# Editing a nanobody against an LpdD-like protein from Enterococcus cecorum

The starting design was a 123-residue nanobody modelled against a largely helical patch of an LpdD-like chaperone-like domain-containing protein from Enterococcus cecorum.

Target sequence: MKQFSHSIGQLTLTAQLEVVGQDVLIILSGGNVPHIGTISYSGPKVTFQTFAYPSHSGRVHKDGILAETFWPSIQSLCSGNVVILSGFHQDYISPEEIQKVVELAEIVSSKVATYLTENPIAPLKAQYQKK

Starting nanobody: QVQLVESGGGLVQAGGSLRLSCAASGRPVSRLLVAWFRQAPGKEREFVAAVDSYGSTDYADSVKGRFTISRDNAKNTVFLQMNSLKPEDTAVYYCAAVPWTDDVTDPSMYLYWGQGTQVTVSS

Computed backbone of the complex, before any changes:
């Protein structure tokens, strides 16, 4: 699993990248209570979309904004299925710091995009029986 | 940077309706938590309603069933439909935004603010 990180002040966002054949798994995490709050996904016949787990307050997790920020940088580099898991939490985070986390997602997504440009994912074909 | 501009305020008789608009620029409203707050003279700013990036909504108890928040992504605009208005709804209404927060009703958790629009409900 390849790892990409960036920090602004005390805030760090980390992307872990795993290539499974031609498919991609990315885990975005950071802060002092990292977790999995949202599942974002796309594929050859699936438009990018996000599922969010409920939170303690009965609200759904909003971490999918990080994945939505991340996705445009890599979407043309991925031909298979893609899953982006997201979970960021920093205790006492300010609104200005929340904006910095969004900026971190842009920066880290650029690092992943550079890596995938230099290390292209090879396509794979599955064979099916004809009737 | 996000900029927010409110419009649609005015004077209305009790029982009437108004629709407020919050036009955003700089970022899609589909990537923001957008909320309405209001402030009456001599009072603290209070939460009214919010809509998040997933379309989930929250309302203050005092406005539930009377106010509806909605979002139009094509116009990059959030609306507050205010029905059955009461004199106690008289306030300056502010649009506010942040990418997300777990403290939706806390005005200190919002990064971007409009300049406000006056709503006056006469008896």
């Amino acid at each position: 699993m390849k790892q990409f990180s960036h920090s602004i002040g005390q805030l760090t966002l980390t992307a872990q990248l795993e290539v499974v054949g031609q498919d991609v798994l990315i885990i975005l995490s950071g802060g002092n209570v990292p977790h999995i709050g949202t599942i974002s996904y796309s594929g050859p016949k699936v438009t990018f979309q996000t599922f969010a787990y409920p939170s303690h307050s009965g609200r759904v997790h909003k971490d999918g904004i990080l994945a939505e920020t991340f996705w445009p940088s890599i979407q043309s580099l991925c031909s298979g299925n893609v899953v982006i898991l997201s979970g960021f939490h920093q205790d006492y985070i300010s609104p200005e710091e929340i904006q910095k986390v969004v900026e971190l997602a842009e920066i880290v997504s650029s690092k992943v995009a550079t890596y995938l440009t230099e290390n292209p994912i090879a396509p794979l074909k599955a064979q099916y029986q004809k009737k | 940077q996000v900029q927010l501009v409110e419009s649609g305020g005015g004077l209305v008789q009790a029982g009437g309706s108004l629709r407020l608009s919050c036009a955003a620029s700089g970022r899609p409203v589909s990537r923001l938590l957008v909320a309405w707050f209001r402030q009456a003279p001599g009072k603290e700013r209070e939460f009214v309603a919010a809509v998040d990036s997933y379309g989930s909504t929250d309302y203050a108890d005092s406005v539930k069933g009377r106010f509806t928040i909605s979002r139009d992504n094509a116009k990059n605009t959030v609306f507050l439909q205010m029905n059955s208005l009461k004199p106690e709804d008289t306030a300056v209404y502010y649009c506010a935004a942040v990418p997300w927060t777990d403290d939706v009703t806390d005005p200190s958790m919002y990064l971007y603010w409009g300049q406000g629009t006056q709503v006056t409900v006469s008896s």

Residues are numbered sequentially along each chain, not by an antibody scheme. All structures and outcomes here were computed, and none was checked by experiment.

CDR3 supplied much of the interface. Its W100 lay against target K62, I65, L66, I98 and V101, while binder V98, P99 and L111 covered the target helix from P95 to V102. Binder R27 and Y112 hydrogen-bonded to target Q99. In CDR2, D52 formed salt bridges with target R59 and K62, and binder D58 also paired with that arginine.

Each mutant was compared with the parent sequence, the best design up to that point.

## Y54->N/P99->N/S108->D

Binder Y54 rested on target T50 and K62 and hydrogen-bonded to the backbone of G64. Binder P99 met target I98 and V102, and binder S108 grazed target P95. The mutant ranked worse and was dropped. It could not be placed reliably on the target. Trading two packing rings for polar side chains may have hurt, but no edit was tested alone.

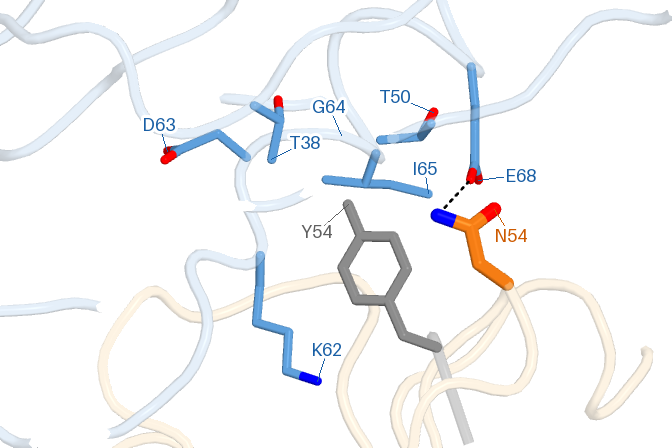
Y54->N, with the old side chain gray, the new one orange and target residues, including T50, K62 and G64, blue. The close-ups each come from a single predicted structure, whose polar contacts are dashed; the description keeps to bonds found in a majority of the models.

## V104->I

In CDR3, V104 leaned on target R59. Isoleucine ranked about the same, so the parent sequence stayed. Despite its extra carbon, the new side chain only brushed the arginine.

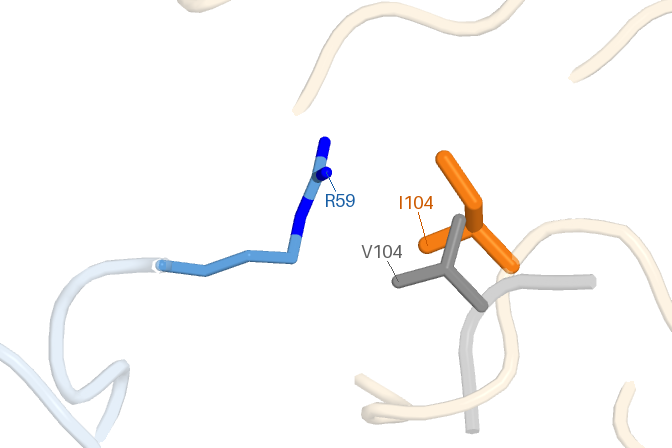
V104->I beside target R59.

## R31->L

R31, in CDR1, had only glancing contact with target I65, E68 and P72. The mutant was a better predicted binder and became the parent sequence. Leucine settled against target I65 and E68, although binder R27 lost its hydrogen bond to target Q99. A compact nonpolar side chain probably fitted this helix face better than a long, flexible, charged one.

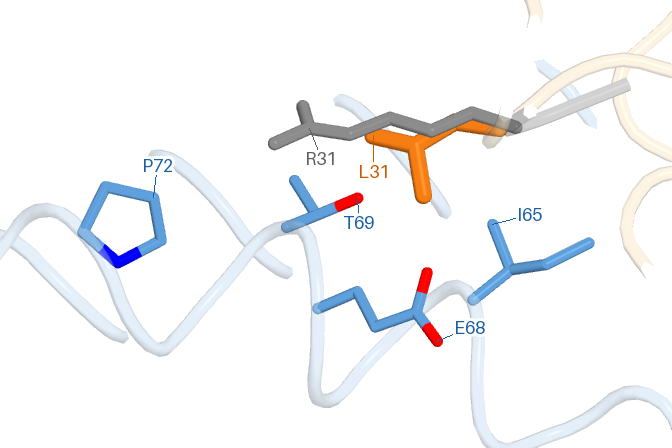
R31->L with target I65, E68, T69 and P72.

## S53->E

The small S53 of CDR2 sat against target I65. Glutamate was expected to reduce affinity, and serine was retained. No dependable binding arrangement emerged, possibly because a larger, charged group is costly to bury beside an isoleucine.

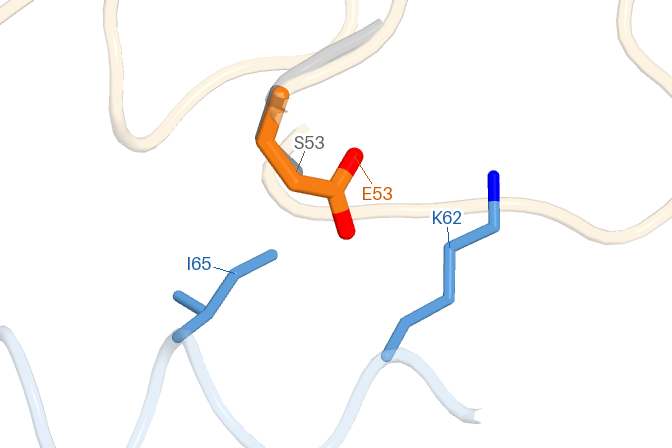
S53->E near target K62 and I65.

## L111->N

L111, in CDR3, lay across target P95, E96 and Q99. The predicted effect of asparagine was negative, and the edit was discarded. The nanobody's placement became uncertain, which suggests that a polar amide could not replace leucine's nonpolar packing.

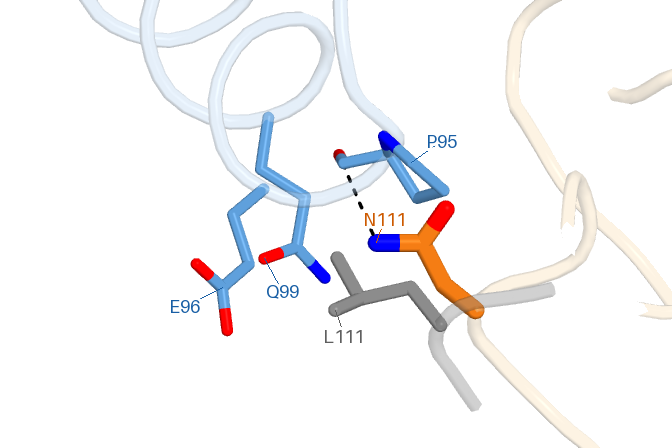
L111->N facing target P95, E96 and Q99.

## L111->F

The same binder leucine, still on target P95, E96 and Q99, was changed to phenylalanine. This mutant ranked far worse, so leucine stayed. Again there was no trustworthy model of the complex. Taken with the asparagine result, this implies that shape mattered as well as hydrophobicity, with a rigid ring perhaps too bulky.

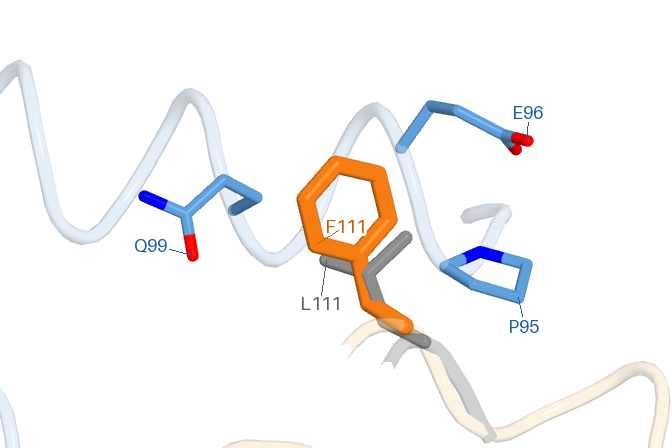
L111->F facing target P95, E96 and Q99.

## Y112->F

At the end of CDR3, Y112 hydrogen-bonded to target Q99. Removing its hydroxyl had a neutral predicted effect, and the parent sequence was unchanged. The ring rested on Q99 instead, while binder R27 regained its hydrogen bond to that glutamine, which may have offset the loss.

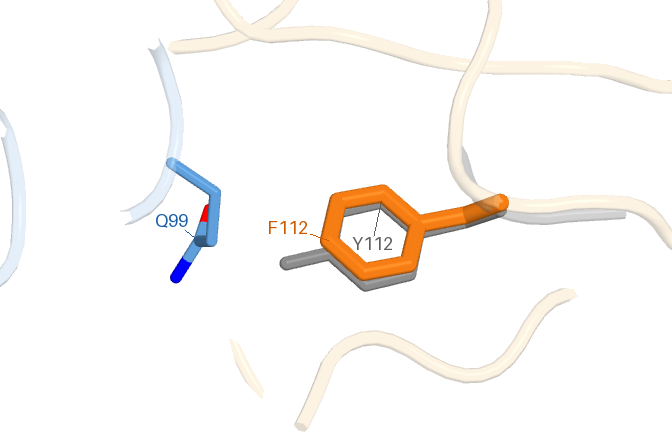
Y112->F next to target Q99.

## V104->I in the L31 background

In this parent sequence, binder V104 only skimmed target R59. Isoleucine again ranked level with valine and was not adopted. Its contact was just as faint, suggesting a peripheral position where a little more bulk offered nothing.

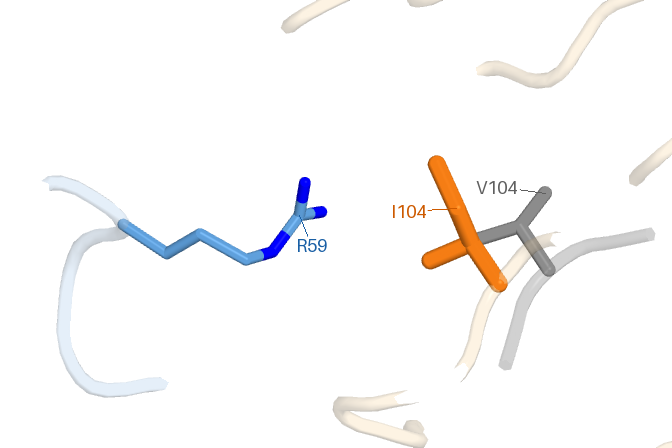
V104->I and target R59.

## V98->L

Binder V98, in CDR3, was now in contact with target P95. Leucine was expected to enhance affinity and was carried forward. It kept that contact and reached target I98, while binder Y112 gained packing against target Q99. The longer side chain likely covered this nonpolar stretch of helix more fully.

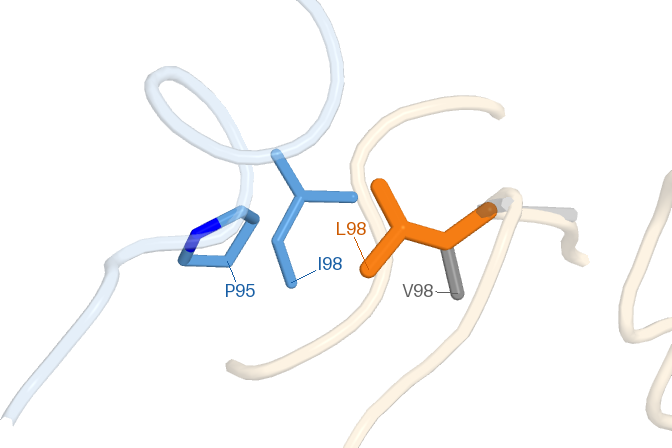
V98->L against target P95 and I98.

## P99->W

The neighbouring binder residue, P99, touched target I98 and V102. With tryptophan there, the mutant was superior by the score and took over as the parent sequence. The indole kept both partners and added target I65 and Q99, and binder L111 gained contact with target P95. Binder Y54, W100 and Y112 lost packing against target V60, I65 and Q99, respectively. A broad ring spanning two target helices apparently outweighed those losses.

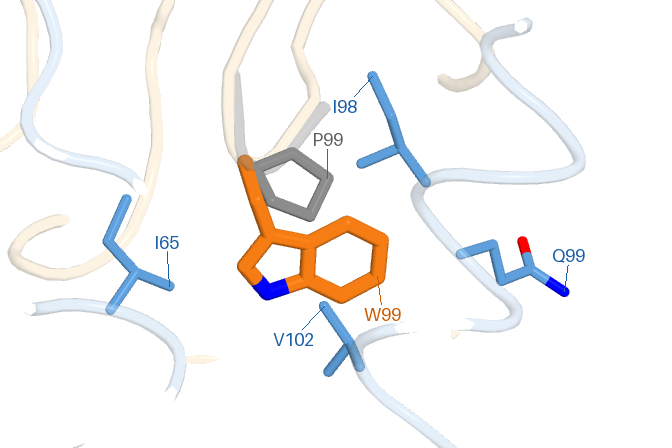
P99->W among target I65, I98, Q99 and V102.

## M109->R

M109, in CDR3, made marginal contact with target P95. Arginine gave an equivalent predicted binder, so methionine remained. The new side chain hydrogen-bonded to the backbone of target I93. Such a bond competes with water, which may explain the lack of a net gain.

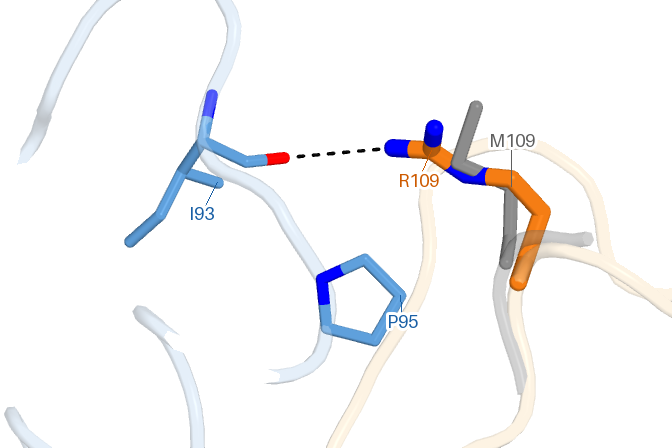
M109->R near target I93 and P95.

## S56->D/D103->S/M109->R

Neither S56 in CDR2 nor D103 in CDR3 had a lasting target contact, and binder M109 grazed target P95. The combination ranked about the same and was set aside. Binder R109 again bonded to the backbone of target I93, while the other new residues stayed off the target, consistent with the small effect.

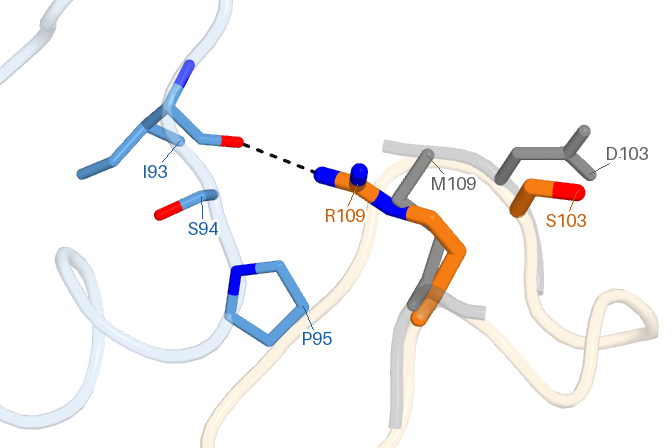
M109->R and D103->S with target I93, S94 and P95.

## R27->L

By this stage, R27 in CDR1 formed a salt bridge with target E106. Leucine made a much poorer predicted binder and was rejected. The complex could no longer be modelled with confidence. Leucine cannot pair with a carboxylate, so the edit probably removed an electrostatic anchor.

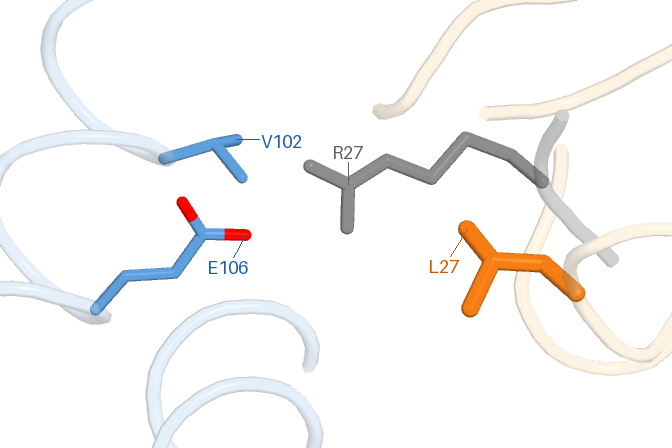
R27->L near target V102 and E106.

## R27->L/L31->V/S56->G

Binder R27 paired with target E106, binder L31 lay on target E68, and binder S56 had no regular partner. This mutant was far inferior by the score, leaving the parent sequence in place. L27 found no stable contact, V31 only brushed target I65 and E68, and G56 just reached target R59. Binder Y54 shifted from target H61 to V60, and binder W100 lost target L66. Since R27->L alone had been very damaging, it could account for the result, and the share of the other edits is unknown.

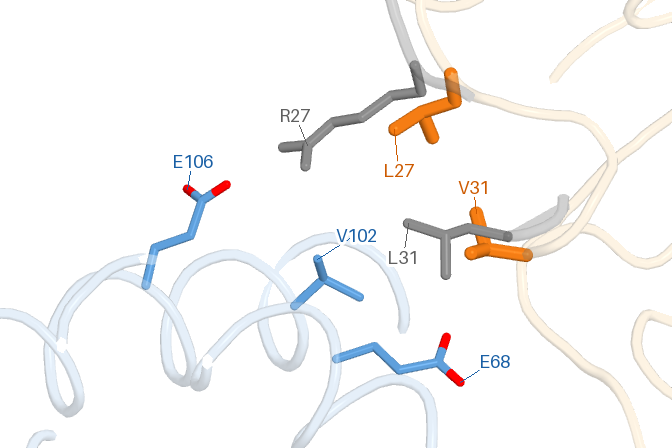
L31->V and R27->L with target E68, V102 and E106.

## L98->I/D103->S/M109->R

Within CDR3, L98 covered target P95 and I98, D103 had no persistent contact, and M109 lightly touched target P95. The predicted effect was positive, and all three edits were kept. The new isoleucine held the same partners as leucine, and binder S103 stayed off the target. Binder R109 bonded to the backbone of target I93 and now also lay against P95. Arginine had brought no gain alongside binder L98, so isoleucine may have fitted better or helped it settle, but L98->I was never tested alone.

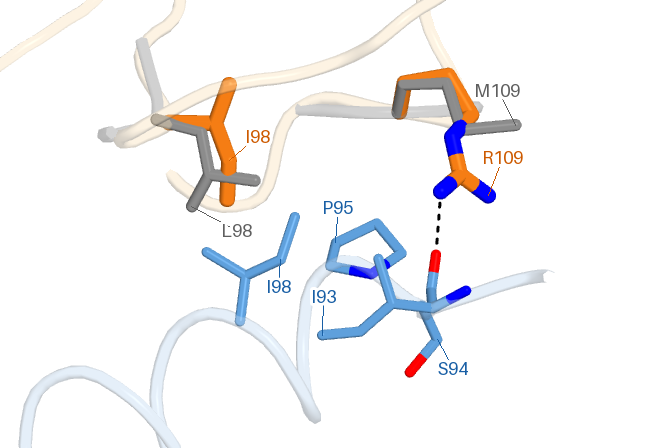
L98->I and M109->R with target I93, S94, P95 and I98.

## The resulting design

The best design carried R31->L/V98->I/P99->W/D103->S/M109->R. It ranked far better than the start, and its interface was predicted with confidence.

Final nanobody: QVQLVESGGGLVQAGGSLRLSCAASGRPVSLLLVAWFRQAPGKEREFVAAVDSYGSTDYADSVKGRFTISRDNAKNTVFLQMNSLKPEDTAVYYCAAIWWTDSVTDPSRYLYWGQGTQVTVSS

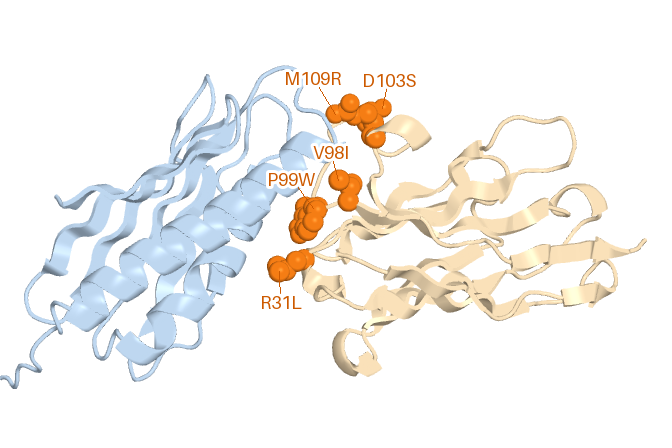
The final complex, with the target pale blue, the binder pale orange and the side chains that differ from the start as orange spheres.

## What this target wants from a binder

The predictions favor a nonpolar CDR3 core over target I65, L66, P95, I98, V101 and V102: isoleucine or leucine at binder position 98, tryptophans at 99 and 100, and leucine at 111. In CDR1, they favor leucine at 31 against target E68 and arginine at 27 to pair with target E106. Arginine at binder 109 can reach the backbone of target I93, though it appeared in an improved design only in combination. Binder 104 accepted valine or isoleucine, and 112 tyrosine or phenylalanine.

The same predictions argue against replacing binder R27 with leucine, putting asparagine or a bulky ring at 111, or placing glutamate at 53 beside target I65. Asparagines at binder 54 and 99 are also suspect, although they were tried only together and alongside another edit.